Target, holo-[acyl-carrier-protein] synthase: MPVIGVGIDVADLGRFEASLARTPGLRDRLFTPAERERPIASLAARFAAKEALAKALGAPTGMAWHDAEVVSESSGRPRFELRGTVLARASELGVVSVHLSLSHDAGIASAMVVLES

Starting nanobody (VHH), numbered sequentially rather than by an antibody scheme: QVQLVESGGGLVQAGGSLRLSCAASGLTDNIALLAWFRRAPGKEREFVAAIYWSSRRTYYADSVKGRFTISRDHAKNTVSLQMNSLRPEDTAVYYCAAARLTSYLRIDRAKDYRYWGQGTRVTVSA

Predicted starting complex, target first:
């Protein structure tokens, strides 16, 4: 199963929080209802995850933020659930497995995405 | 709710051809793959072929490459398997299956497919 895309992104927690506070409706635009209730560090990590995913997919235009939802398994491990515009792009590339890792520390949230075919 | 119904099975002589069809209803926009698996008597389910519902990208087991062709028709909500140059070892119950694209999915792993049809029997006589 070859790797066909890799993406990484980082977000400053303070700047991210300020952006959400400064722009009413941004939280709703970036996150699905299931995602919105999480703490700021978790939301920043999810934002970084969606950015990393877009980079791994080749930064296509027209992908909707809500079409890439980050969910937690019972173990706490994060994973993507893809639909709509994002799933369509992944299928064009032949993606069969999406790997995601999130972290936050030292005022930074980070995410790494690996796509296999 | 996703429902898959297979048809087109039957008895055919070795070297012959048969076309299976899978009628899919209730597909949601998070369904990535439609696939055919088969189960020969006394054996486990084995992967035959898969197709991405939206992009038509296809995958085949080595044992059927060049003989079988998977295709899909969005207008009819169907996935088909054209089986040519059939051999007695192709005798099996053929199942249609569907999967979401999730972390750690393998195209050829039956347990990663969430939705299954009831199957259609194909018998290839010597």
């Amino acid at each position: 199963m070859p790797v066909i895309g890799v993406g990484i992104d980082v977000a400053d927690l303070g700047r991210f929080e300020a952006s959400l506070a400064r722009t009413p409706g941004l939280r709703d635009r970036l996150f699905t209802p299931a995602e919105r209730e999480r703490p700021i560090a978790s939301l920043a990590a999810r934002f970084a995850a969606k950015e990393a995913l877009a980079k791994a997919l080749g930064a296509p235009t027209g992908m909707a933020w809500h079409d890439a939802e980050v969910v937690s398994e019972s173990s706490g491990r994060p994973r993507f659930e893809l639909r709509g515009t994002v799933l369509a792009r992944a299928s064009e590339l032949g993606v069969v497995s999406v790997h995601l890792s999130l972290s936050h520390d030292a005022g930074i949230a980070s995410a790494m995405v690996v796509l296999e075919s | 709710q996703v429902q898959l119904v297979e048809s087109g099975g039957g008895l055919v002589q070795a070297g012959g051809s048969l076309r299976l069809s899978c009628a899919a209803s209730g597909l949601t926009d998070n369904i990535a793959l439609l696939a055919w698996f088969r189960r020969a008597p006394g054996k486990e389910r084995e992967f035959v072929a898969a197709i991405y519902w939206s992009s038509r990208r296809t995958y085949y087991a080595d044992s059927v490459k060049g003989r079988f062709t998977i295709s899909r028709d969005h207008a009819k909500n169907t996935v088909s398997l054209q089986m040519n140059s059939l051999r007695p070892e192709d005798t099996a119950v053929y199942y249609c299956a569907a999967a979401r694209l999730t972390s750690y999915l393998r195209i050829d792993r039956a347990k990663d497919y969430r939705y299954w049809g009831q199957g259609t029997r194909v018998t290839v006589s010597a």

All structures were modelled, and all effects on binding were predicted from those models rather than measured.

The first candidate carried Thr102→Gly in the binder's CDR3, which made predicted binding much stronger. The starting nanobody could not be placed reliably on the target, whereas Gly102 formed a hydrogen bond between its own backbone and that of Val98, a target strand residue. Removing the branched threonine side chain probably let the loop approach closely or bend as this pairing required. The candidate became the parent sequence, the base for further edits.

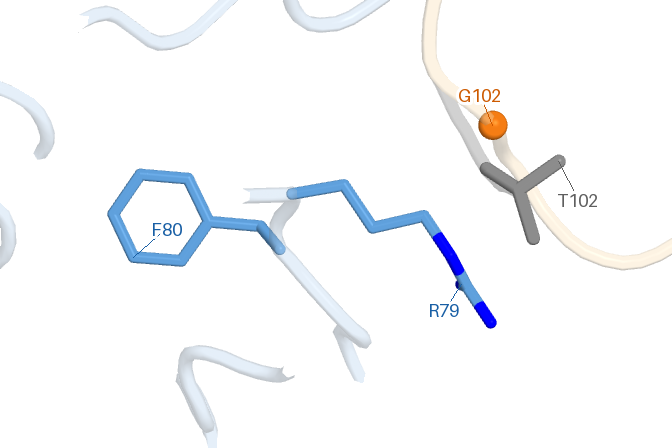
Thr102→Gly near target Arg79 and Phe80, with the old side chain in gray, the new residue in orange and target residues in blue. Each close-up shows one of several predicted models, with close polar atoms joined by dashes; only those that persist from model to model count as bonds in the text.

With Ser103→Leu and Tyr104→Thr in place in CDR3, the binder was predicted to fall far short of the parent sequence. Ser103 had hydrogen-bonded to the backbone of target Val98, and Tyr104 had rested against target His99. After the edits, no dependable binding arrangement emerged. Losing either the small hydrogen-bonding side chain or the aromatic ring could have been responsible, and neither edit was kept.

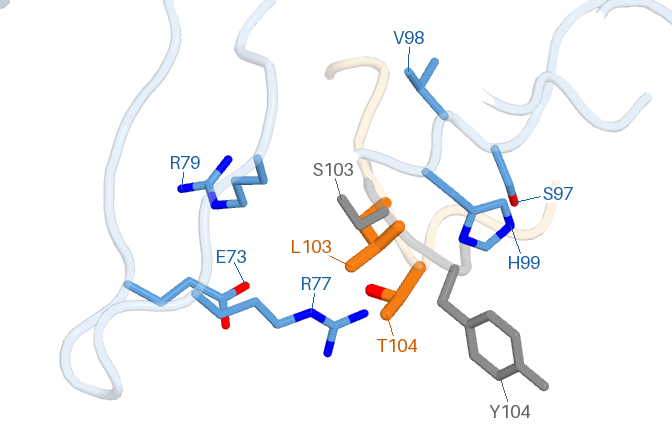
Ser103→Leu and Tyr104→Thr with target Glu73, Arg77, Arg79, Ser97, Val98 and His99.

When Arg57→Gln was introduced in CDR2, the modelled complex was much weaker. Arg57 had hydrogen-bonded to the backbone of target Glu92 and lain against target Leu93 and Gly94, where a helix gives way to a loop. With glutamine, the nanobody's placement became uncertain. Exposed carbonyls at the end of a helix suit a long, positively charged donor, which may explain why a shorter, neutral one could not substitute. Arg57 stayed.

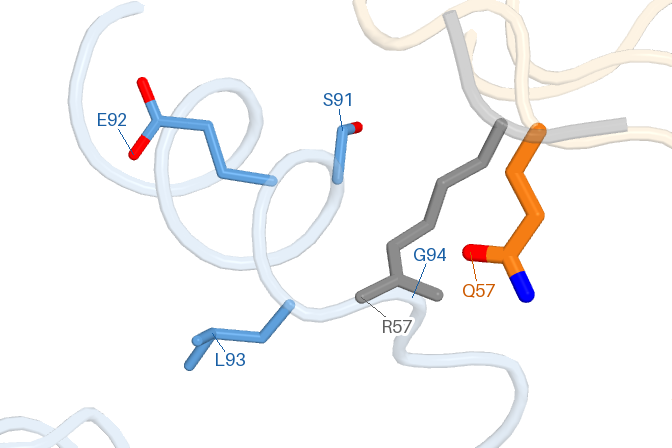
Arg57→Gln beside target Ser91, Glu92, Leu93 and Gly94.

The short version for Leu105→Lys in CDR3: much better predicted binding. Lysine kept the backbone hydrogen bond to target Ser97 but gave up leucine's contact with target Val96, which binder Ile107 also left. Meanwhile, binder Gly102 gained a main-chain hydrogen bond with target Val96, the backbone of binder Tyr104 bonded to target Ser97, and binder Ser55 met target Glu92. Trading a hydrophobic side chain for one comfortable in water may have let the loop settle better along the strand. Lys105 entered the parent sequence.

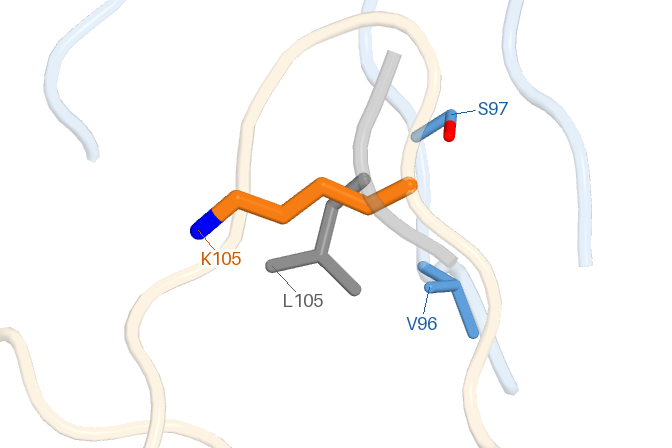
Leu105→Lys beside target Val96 and Ser97.

Ser54→Leu in CDR2 made computed binding much weaker. Ser54 had only grazed Ala88 and Ser91 on the target helix, yet with leucine there the model found no convincing way to seat the binder. The larger side chain may have been hard to accommodate in this particular sequence, but serine's faint contacts did not explain so large a loss. The parent sequence was unchanged.

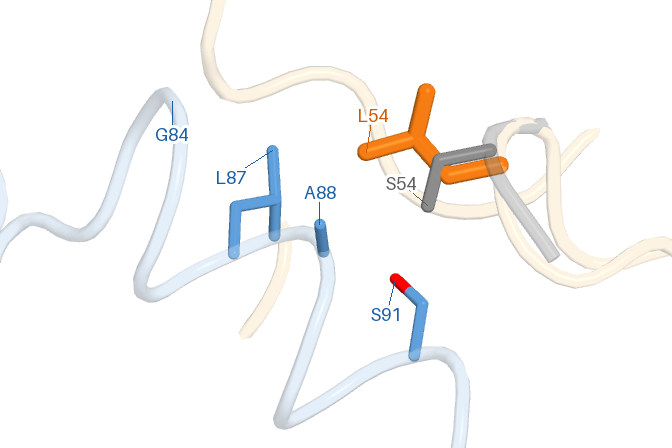
Ser54→Leu with target Gly84, Leu87, Ala88 and Ser91.

With Tyr104→Asn and Lys105→Thr in CDR3, the binder was expected to underperform the parent sequence by a wide margin. Tyr104 had supplied a backbone hydrogen bond to target Ser97 and a ring against target His99, while asparagine merely brushed both. Thr105 kept its own backbone bond to target Ser97 and added contact with target Val96. Elsewhere, binder Gly102 lost its bond to that valine, and binder Asp29 came near the similarly charged target Asp67. Loss of the ring was a plausible cause, though the two edits could not be separated. Both were dropped.

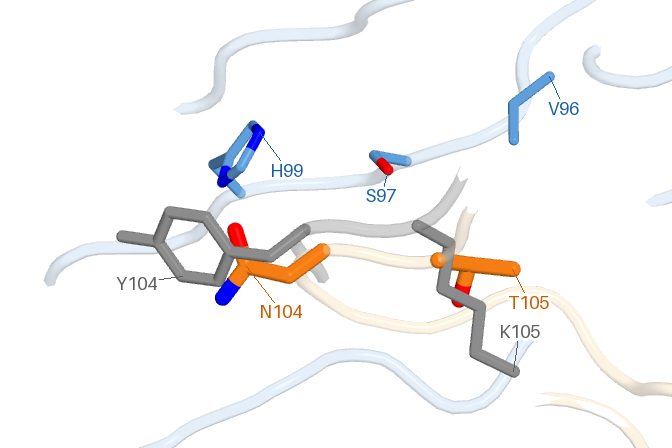
Tyr104→Asn and Lys105→Thr with target Val96, Ser97 and His99.

When Arg106→Val was introduced in CDR3, the predicted complex was far weaker. Arg106 had leaned on target Met1, whereas valine found no lasting partner. Binder Ser55, Gly102 and Tyr104 also lost contacts with target Glu92, Val96 and His99, respectively. Binder Ile107 returned to target Val96, and binder Arg100 approached another positive charge, target Arg79. Changes this widespread suggested that the loop had shifted, and the edit was discarded.

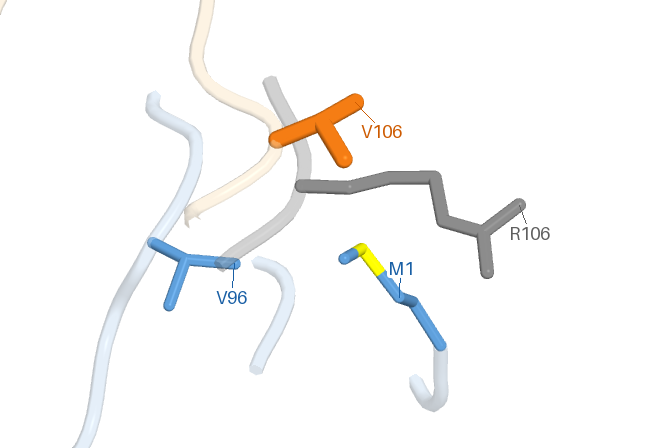
Arg106→Val near target Met1 and Val96.

In brief, for Ser54→Leu in CDR2 together with Ser103→Pro in CDR3: better predicted binding. Where Ser54 had hardly reached the helix, leucine made hydrophobic contact with target Leu87 and Ala88. Pro103 exchanged serine's hydrogen bond to target Val98 for packing against target Arg79. Binder Asn30 gained a hydrogen bond to target Glu81, while binder Asp29 and Gly102 lost main-chain bonds to target Gly84 and Val96, respectively.

Leu54 alone had fared much worse in the same parent sequence, so adding proline reversed its outcome, perhaps by stiffening CDR3 in a shape that gave the leucine room. Proline was not tried without the leucine. Both edits were carried forward.

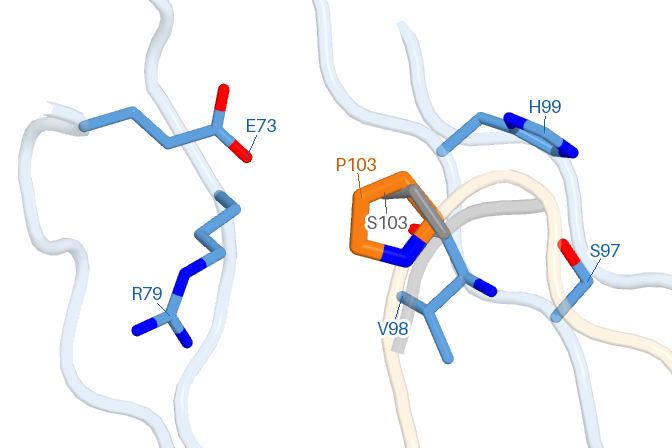
Ser103→Pro with target Glu73, Arg79, Ser97, Val98 and His99.

Pro103→Asn made modelled binding much weaker. Proline's packing against target Arg79 gave way to glancing contacts spread over target Arg77 to Arg79 and Ser97 to Leu100. Binder Asp29 recovered its main-chain bond with target Gly84, but this did not compensate. The result fitted the idea that the proline ring held CDR3 in a useful shape when Leu54 was present. Pro103 was retained.

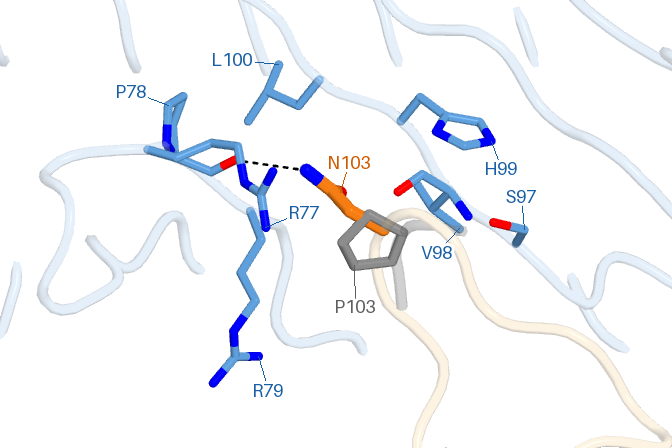
Pro103→Asn among target Arg77, Pro78, Arg79, Ser97, Val98, His99 and Leu100.

With Arg106→Thr in place, the binder roughly matched the parent sequence in predicted binding. Threonine touched target Met1 as arginine had, so a positive charge appeared unnecessary here. Valine, similar in shape, had lost that contact in an earlier parent sequence. Threonine's polar hydroxyl might account for the difference, but so might the intervening edits. Arg106 remained.

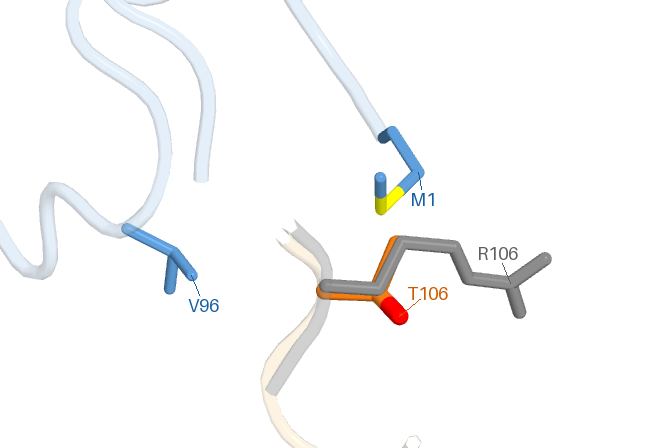
Arg106→Thr near target Met1 and Val96.

When Tyr52→Arg was introduced in CDR2, the computed complex was much weaker. Tyr52 had nestled against target Ser91, Gly94 and Val95 while hydrogen-bonding to the backbones of the last two. The arginine candidate had no well-defined position on the target. Arginine can donate hydrogen bonds, but it probably could not reproduce the fit of a rigid, hydroxyl-tipped ring at this junction of helix and loop. Tyr52 was kept.

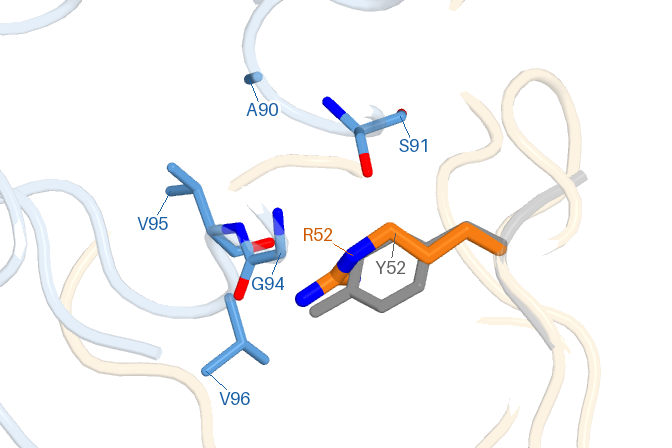
Tyr52→Arg, laid onto the parent sequence's pose, with target Ala90, Ser91, Gly94, Val95 and Val96.

The short version for Arg100→Tyr in CDR3: little or no change expected in binding. Arg100 had formed a salt bridge with target Glu81, and tyrosine made no persistent contact in its place. Binder Asn30 also came away from target Arg83, while binder Gly102 regained its main-chain bond with target Val96. Either these changes offset each other or the salt bridge had contributed little. The edit was not adopted.

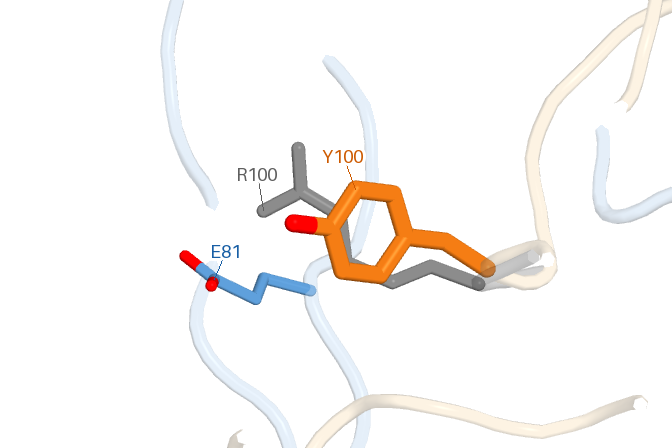
Arg100→Tyr with target Glu81.

Arg100→Asn left predicted binding about the same. The salt bridge to target Glu81 again disappeared without replacement, as did the contact between binder Asn30 and target Arg83. This time no backbone bond was gained, which strengthened the inference that the charge pair was dispensable. Salt bridges often yield little net benefit because both partners must shed water to form them. The parent sequence kept Arg100.

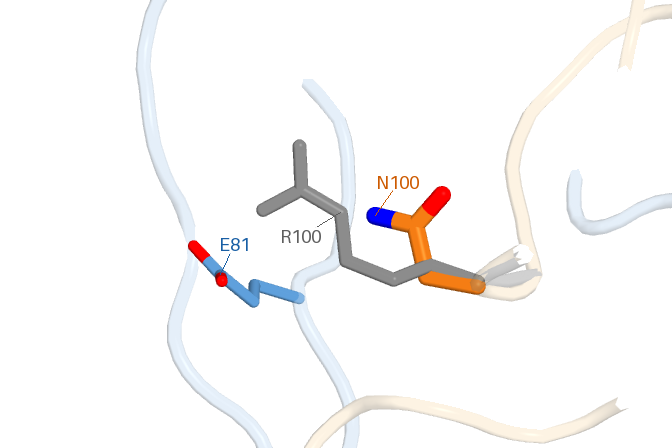
Arg100→Asn with target Glu81.

With Ser55→Asn in CDR2, the binder was computed to be about level with the parent sequence. Asparagine preserved both the hydrogen bond to the backbone of target Ser91 and the packing against that residue, losing only the contact with target Glu92. Either small polar side chain seemed able to serve this part of the helix. Ser55 was left in place.

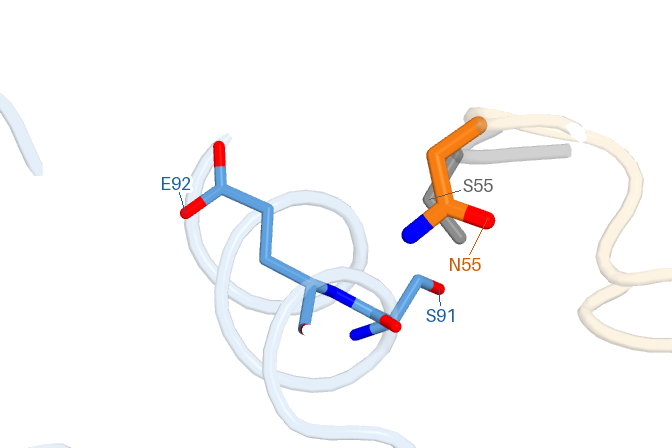
Ser55→Asn beside target Ser91 and Glu92.

When Gly102→Ser was introduced in CDR3, the predicted complex was far weaker. Gly102 had paired with the backbone of target Val98, and with serine the nanobody could no longer be placed with confidence. The same had been true of the starting threonine. Even a small side chain thus appeared unwelcome, whether for lack of space or because the loop needed backbone angles that glycine adopts most easily. Gly102 stayed.

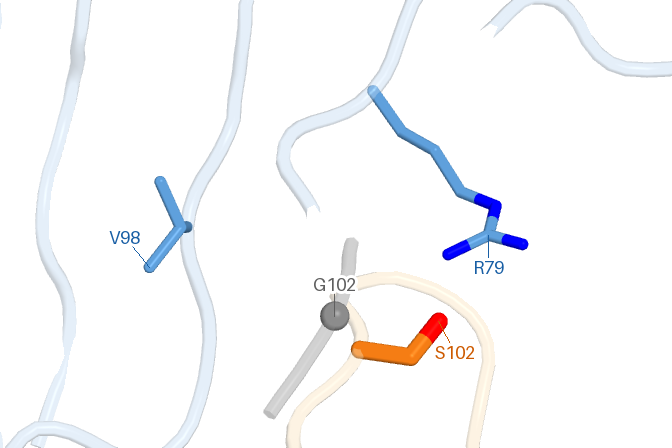
Gly102→Ser near target Arg79 and Val98.

In brief, for Leu33→Ile in CDR1: essentially unchanged predicted binding. Leu33 had made no consistent contact with the target, whereas isoleucine reached target Val96. The two hydrophobic side chains were chemically well matched, but extra packing on this valine evidently added little. The edit was not carried forward.

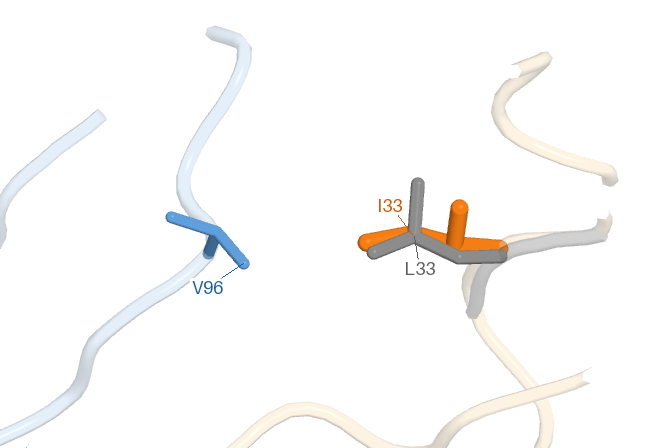
Leu33→Ile beside target Val96.

Arg100→Lys and Tyr104→Phe, both in CDR3, together made no appreciable difference to modelled binding. Lysine maintained the salt bridge with target Glu81, although it sat near the positive charge of target Arg79. Phenylalanine still lay against target His99, but the backbone hydrogen bond from this position to target Ser97 was lost. Unless the edits masked each other, the ring at binder position 104 mattered more than its hydroxyl. Neither edit was taken up.

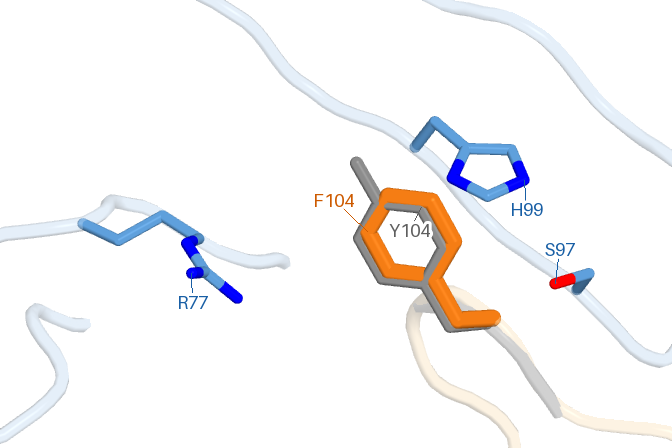
Tyr104→Phe with target Arg77, Ser97 and His99.

The best design overall combined Ser54→Leu, Thr102→Gly, Ser103→Pro and Leu105→Lys. It had a confidently modelled interface and was predicted to bind far better than the starting nanobody.

Final sequence: QVQLVESGGGLVQAGGSLRLSCAASGLTDNIALLAWFRRAPGKEREFVAAIYWLSRRTYYADSVKGRFTISRDHAKNTVSLQMNSLRPEDTAVYYCAAARLGPYKRIDRAKDYRYWGQGTRVTVSA

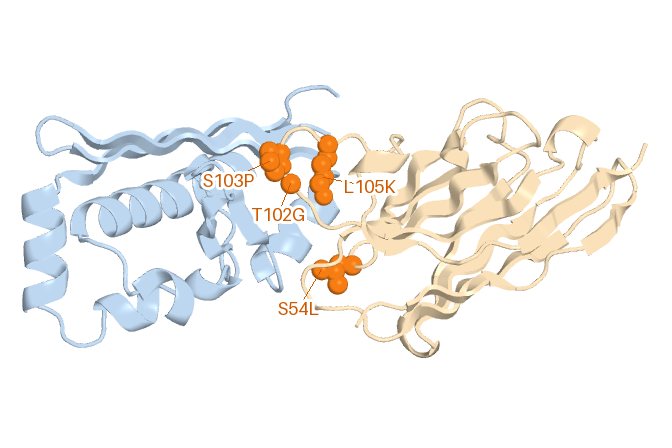
The whole final complex, with the target in pale blue, the binder in pale orange and side chains that differ from the start as orange spheres.

The predictions favored a binder that laid its CDR3 backbone along the target strand from Val96 to His99. Glycine at binder position 102 paired with target Val98, the backbones at 104 and 105 bonded to target Ser97, and an aromatic ring at 104 met target His99. Lysine was preferred to leucine at 105. Binder Leu101, never edited, sat among the hydrophobic target residues Leu87, Val95, Val96 and Val98.

On the target helix and the loop after it, the predictions favored CDR2 side chains that could both pack and hydrogen-bond to backbone: tyrosine at 52, a small polar residue at 55 and arginine at 57. Leucine at 54 was favored only alongside proline at 103. Binder position 100 tolerated varied side chains despite its salt bridge, and 106 accepted arginine or threonine, both of which reached target Met1. In CDR1, Asp29 paired with target Arg83 and Asn30 bonded to target Glu81, though neither was tested.

The changes to avoid in the binder, by these predictions, were adding a side chain at 102, replacing Tyr52 or Arg57, using Leu54 without Pro103, placing valine at 106 and, less certainly, removing the ring at 104.